User: What chemical problem does this site on the Algoriphagus Roadblock/LAMTOR2 domain-containing protein pose for a minibinder?
Target: MNNTQENQTSLYTNLRKRALGITADQIESPSSISESKVFGVMIDWELEEGLASLVAYLSGDASIYLSKGGGIIGGGNFQNVRNEVFSLLEMAQGLIEKATKIEEIPFPEKGACRIMLFTKQGFYCLEEKSEELTSTNSKWGSFLSQAKKVHQSLVESQKEQDINLKN
Starting binder: MEESLEDILRWMYESLEELFNEEGRPILSVNENSPLGRIVLEKLELAKEAIDEDQKFEVRIYDGDDLVKIIE

This is the structural model for those sequences.
Amino acid sequence: MNNTQENQTSLYTNLRKRALGITADQIESPSSISESKVFGVMIDWELEEGLASLVAYLSGDASIYLSKGGGIIGGGNFQNVRNEVFSLLEMAQGLIEKATKIEEIPFPEKGACRIMLFTKQGFYCLEEKSEELTSTNSKWGSFLSQAKKVHQSLVESQKEQDINLKN
Amino acid sequence: MEESLEDILRWMYESLEELFNEEGRPILSVNENSPLGRIVLEKLELAKEAIDEDQKFEVRIYDGDDLVKIIE
């Protein structure tokens, strides 16, 4: 099929589409992942500055990318990133019972944060809207605190790698 | 007291200032050892023409720890 319309979309939209399309067998051997195991998680959020996504997979890989452009794709090579990703996915597994199974995966609405859980059975979703974002007692705040650690380790590791290449 | 959800998300967004080069152009760093990285690189070649001319990216391609290529 000709994808001329998709070629006219932002790089962010294409990156997000590819990340959602990753399957369990692309992460590990199919026999090593059960049907209900969370093998990936994507966190989409929109601020006044734009949309951002963090995605992490059971392989220990993590990526971030922005609607304004830019990103770090494939940070699973960094040991610190891998460790934080494993912790995040363990927490994500505990969220699935609170998530809603969905068939269509829309972009988040403005002022929303969305967590997408990837399983062989499909996608499960949790969403917080703008009025809940200012709460200090969000029901999944500890999960996002761990996502912050993944994000931080990824950015710091890429920065260190870039500095070392200049030296 | 824990950070609000918005505080966490804003901090994560603001820390991404490292994703723009000295000229203000966005940097896309891609590791080809990653399954997502391999897919993105394959599709990035196909989607090059869809990138807005006013938003030229600096693409840095890595193989593990090694910088392999820079596309500007």

Advisor: The site mixes greasy side chains, charged groups and an exposed strand edge, so a binder must cover hydrophobic surface without leaving buried polar groups unpaired. All structures and binding outcomes here are computed, not measured.

User: What happens with L9->I and L67->P in the binder?

Advisor: The design comes out far behind the start in the prediction. In helix 1, I9 still touches target W45 and reaches L47, but loses L9's hydrogen bond to W45 and contact with C113. P67 stays against target L165, though proline may disturb the binder's third strand. Either mutation could be responsible.

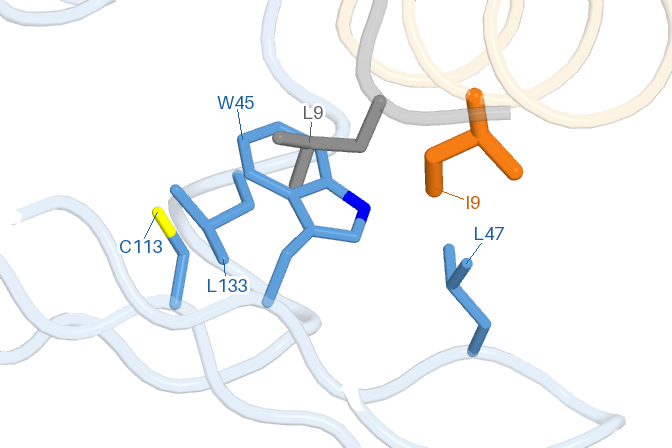
L9->I near target W45, L47 and C113, with old side chains gray, new ones orange and target residues blue. These views use one predicted model apiece and draw its polar contacts as dashes; only those that persist from model to model count as bonds in the text.

User: And I27->F with S29->P?

Advisor: They are predicted to impair binding. Both positions in the binder's first strand lose backbone hydrogen bonds to target G71, although P29 keeps one to I73. Proline has no amide hydrogen to donate, which probably weakens the strand pairing.

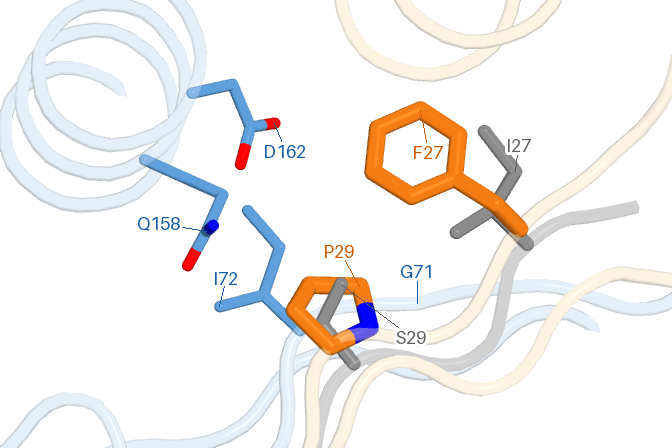
I27->F and S29->P beside target G71, I72 and Q158.

User: What about I8->Q and W11->L?

Advisor: The pair underperforms the start in silico. Binder I8 rests on target L144 and K148, and W11 on K148 and Q152. Both replacements only graze the target, suggesting that helix 1 loses useful packing.

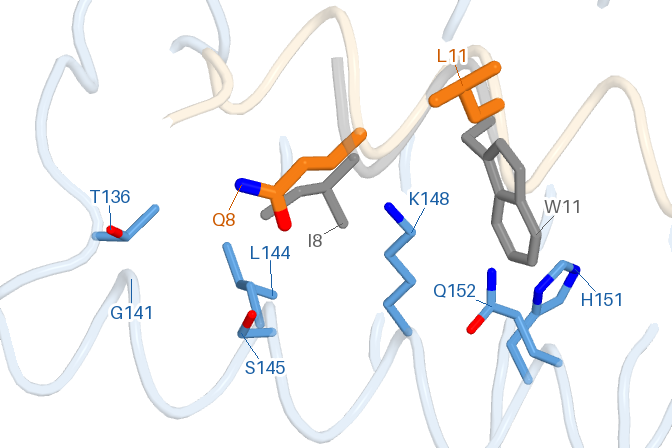
I8->Q and W11->L facing target L144, K148 and Q152.

User: Suppose W11->L comes with A47->V?

Advisor: This design comes out ahead in the prediction and becomes the current lead. Binder L11 again gives up the tryptophan's packing, while V47 in helix 2 reaches target L11, where alanine had no steady contact. The tryptophan looks dispensable, so I8->Q may explain the previous setback, unless valine is compensating here.

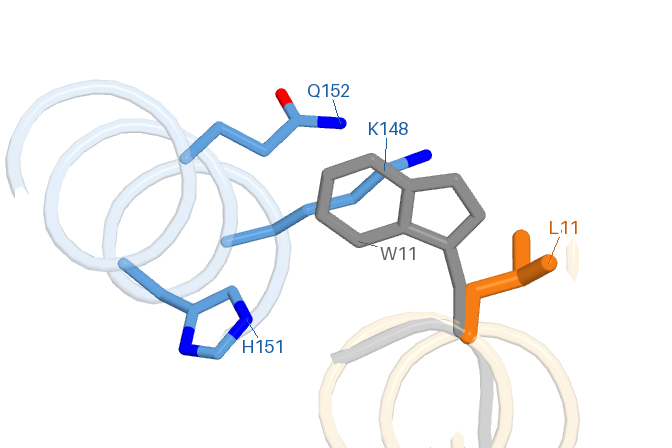
W11->L near target K148, H151 and Q152.

User: How do L36->T, I39->F and Q55->L fare?

Advisor: They are predicted to be very harmful. Binder L36 in helix 2 covers target R18, A19 and I73, whereas the smaller, polar threonine reaches only I73. F39 keeps the contact with target R18, and loop residue L55 loses the one with T4. Uncovering hydrophobic surface is a plausible cost, but no mutation is isolated.

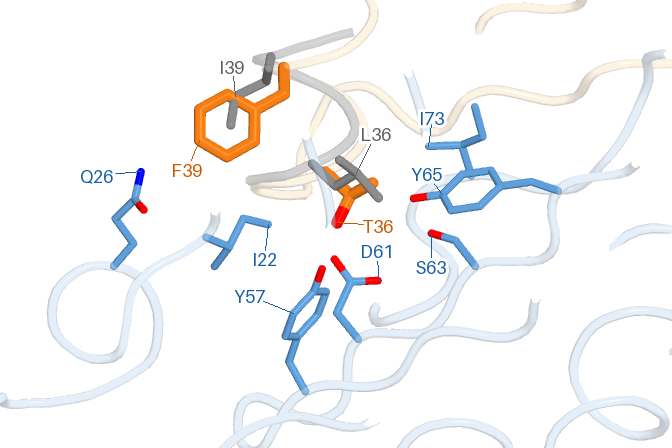
L36->T and I39->F near target I22, Y65 and I73.

User: What do E3->N and A50->Q do?

Advisor: They are predicted to be harmless, with no real gain. Binder position 3 loses its salt bridge to target K148, and position 50 trades target N7 for T9. These peripheral contacts appear to matter little.

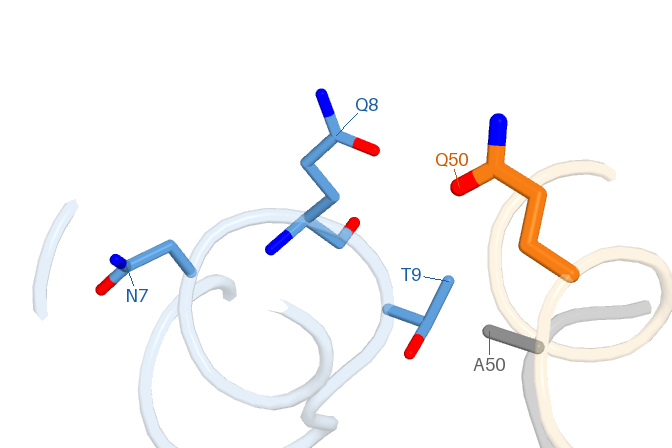
A50->Q beside target N7, Q8 and T9.

User: And I8->V with L19->F?

Advisor: The design ties with the current lead in silico. Binder V8 keeps target K148 but loses L144. F19 leaves leucine's patch around target I64, L66 and I72 for V155. The contacts don't explain why these losses are tolerated.

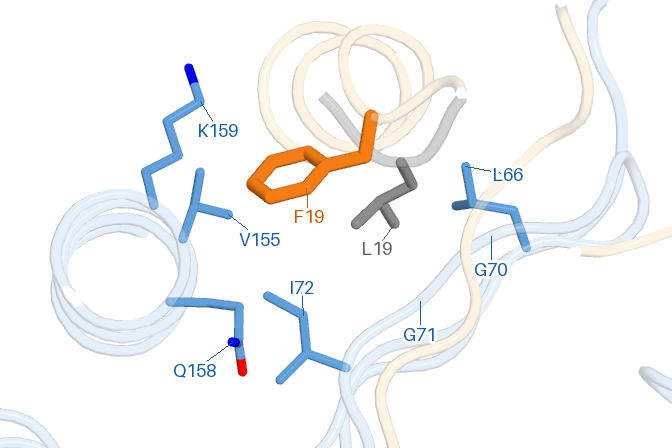
L19->F among target L66, I72 and V155.

User: What about E6->R and F20->I?

Advisor: Predicted binding hardly changes. Where glutamate only brushed the target, binder R6 forms a salt bridge with target E48 and touches L47 and L133. Loop residue I20 loses phenylalanine's contact with target L66, so gain and loss may cancel.

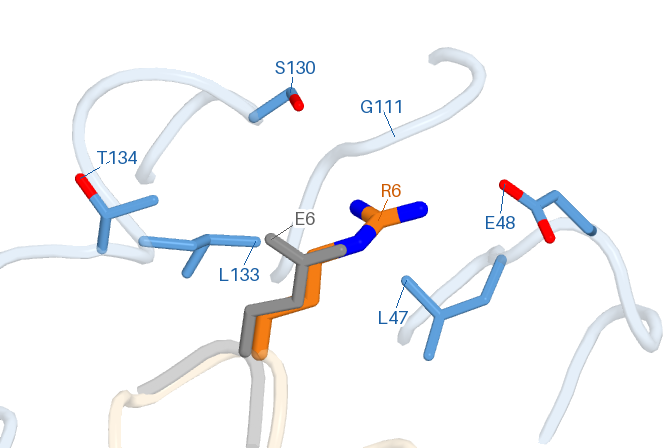
E6->R near target L47, E48 and L133.

User: How about I8->Y and M12->Y?

Advisor: Together they are predicted to improve binding, giving a new current lead with a shifted pose. Binder Y8 lies against target W45 and K148 and hydrogen-bonds to the L144 backbone. Y12 leaves methionine's site by target W45 and H151 for L47, E49, A52 and L66, bonding to the E49 backbone much as binder Y13 did initially. Tyrosine plausibly suits both sites because its ring covers hydrophobic surface while its hydroxyl finds a polar partner.

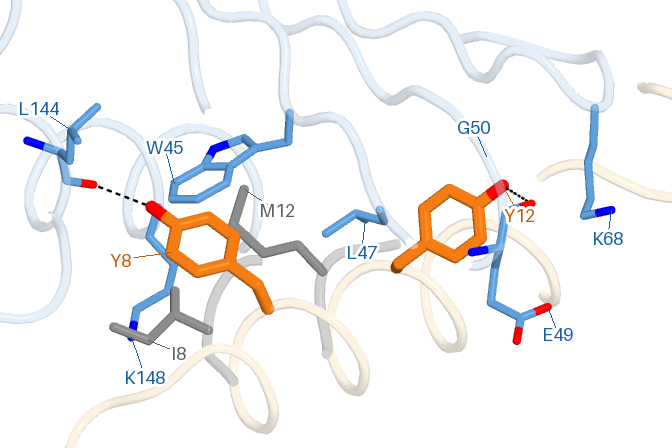
I8->Y and M12->Y near target W45, L47, E49 and K148, with the old binder laid onto the new pose.

User: What follows from L9->S, K43->N and A50->S?

Advisor: This design outperforms the current lead in silico and replaces it. Binder S9 exchanges packing on target L47 for a hydrogen bond to E49. N43 withdraws from target R18, perhaps easing repulsion from lysine's positive charge, and position 50 remains marginal. Binder Y12 also gains hydrogen bonds to target S67 and K68. The credit cannot be divided.

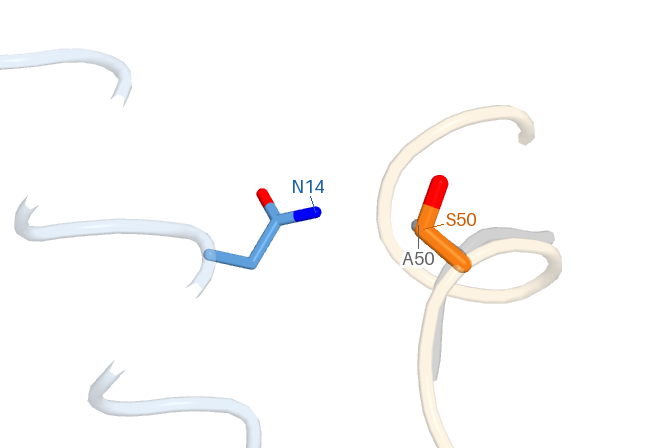
A50->S near target N14.

User: And Y12->K, I27->T and G64->N?

Advisor: The result is far inferior by the score, and the pose shifts. Binder K12 retains none of tyrosine's contacts, and Y8 loses target W45 and K148. T27 keeps its backbone bond to target G71, while N64 touches N77 without glycine's hydrogen bond. Losing the ring at position 12 is the likeliest cause.

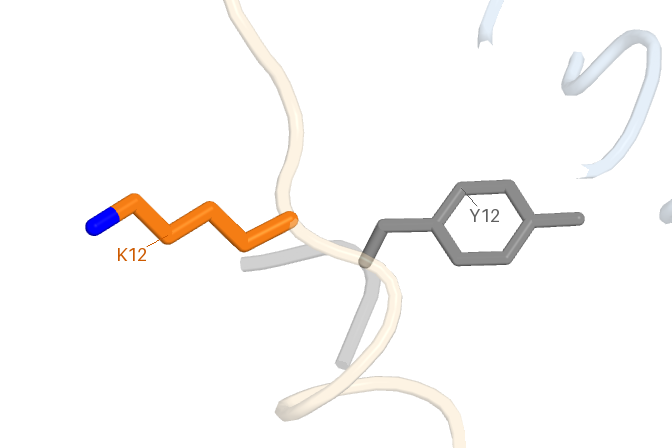
Y12->K, with the old binder laid onto the new pose and no target residue close enough to draw.

User: What do P35->I and L46->E change?

Advisor: They leave the design level with the current lead in the prediction. In helix 2, binder I35 makes firmer contact with target Q26 than proline, while E46, like leucine, only skims R18. Both positions seem to be on the rim.

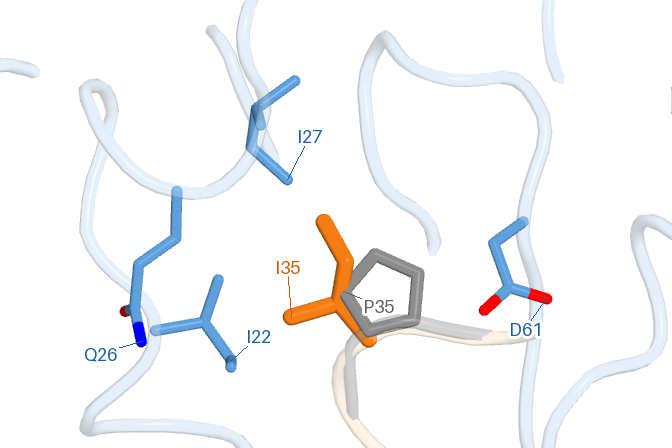
P35->I near target I22, Q26 and D61.

User: What if L46->E accompanies N31->Q?

Advisor: That is predicted to be neutral. Binder Q31 preserves the backbone bond to target I73 and contacts with G74 and N77. E46 now forms a salt bridge with target R18, but hydrogen bonds to D61 and N77 disappear elsewhere, possibly offsetting it.

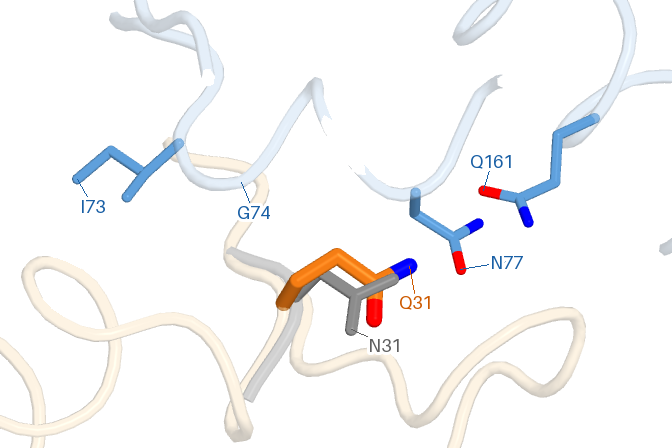
N31->Q beside target I73, G74 and N77.

User: How do L16->R and Y62->D compare?

Advisor: They fall far behind in the prediction. Binder R16 loses leucine's contact with target L66. In strand 2, Y62 hydrogen-bonds to target Q158 and D162 and lies along Q161 and L165, whereas aspartate reaches only Q161. Both mutations put charge in place of hydrophobic packing, so either could be costly.

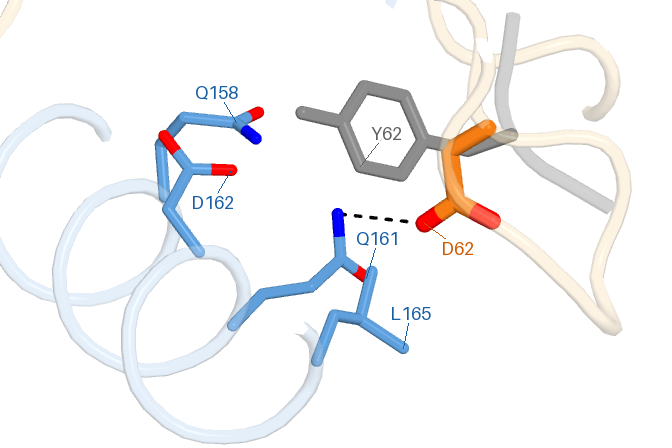
Y62->D facing target Q158, Q161, D162 and L165.

User: And L11->I with Y62->A?

Advisor: The design badly underperforms in silico. Binder I11 keeps leucine's contacts with target H151 and Q152, but A62 only grazes Q161. This second setback without Y62 points to that tyrosine, although binder Y12 also loses hydrogen bonds to target S67 and K68.

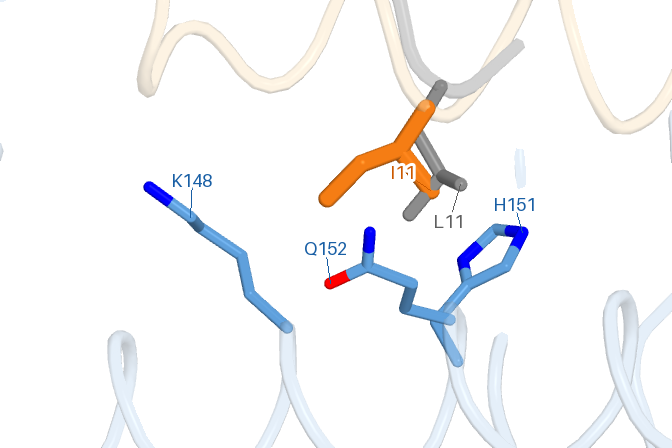
L11->I near target K148, H151 and Q152.

User: What about E2->F and L67->I?

Advisor: They are predicted to impair binding. Binder F2 settles on target T134 and T136, and I67 on L165, where the old residues made only glancing contact. Binder G64 and D65 lose hydrogen bonds to target N77, which may contribute, but the new contacts don't explain the decline.

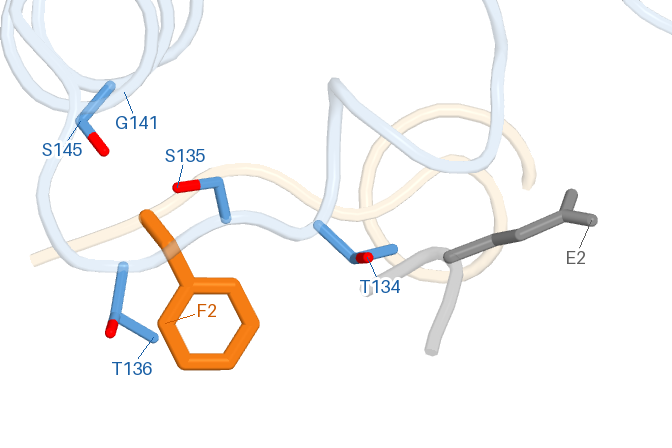
E2->F near target T134 and T136, with the old binder laid onto the new pose.

User: Which design is best overall, and what does this target want?

Advisor: The best carries I8->Y, L9->S, W11->L, M12->Y, K43->N, A47->V and A50->S. It comes out far ahead of the start in the prediction, with a confidently modelled interface.
Its sequence: MEESLEDYSRLYYESLEELFNEEGRPILSVNENSPLGRIVLENLELVKESIDEDQKFEVRIYDGDDLVKIIE

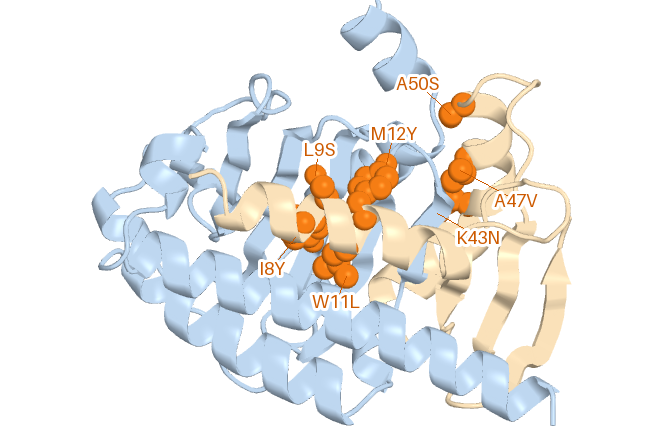
The final complex, with the target pale blue, the binder pale orange and side chains that differ from the start as orange spheres.

The predictions favor tyrosines that both pack and hydrogen-bond: binder Y8 by target W45 and H151, Y12 between L47 and the L66 to K68 stretch, and Y62 against Q158 and D162. They also favor an unbroken backbone pairing of binder positions 27, 29 and 31 with target G71 and I73. Leucines at binder 16 and 36 cover target L66 and I73, while the best design has a small hydrogen-bonding residue at 9 and a compact hydrophobic one at 47.

Since mutations come in groups, the warnings are inferences: avoid proline in the binder's strands, charge at 12 or 16, short side chains at 62, and small polar residues at 36. Extra contacts or salt bridges around the rim bring little predicted benefit.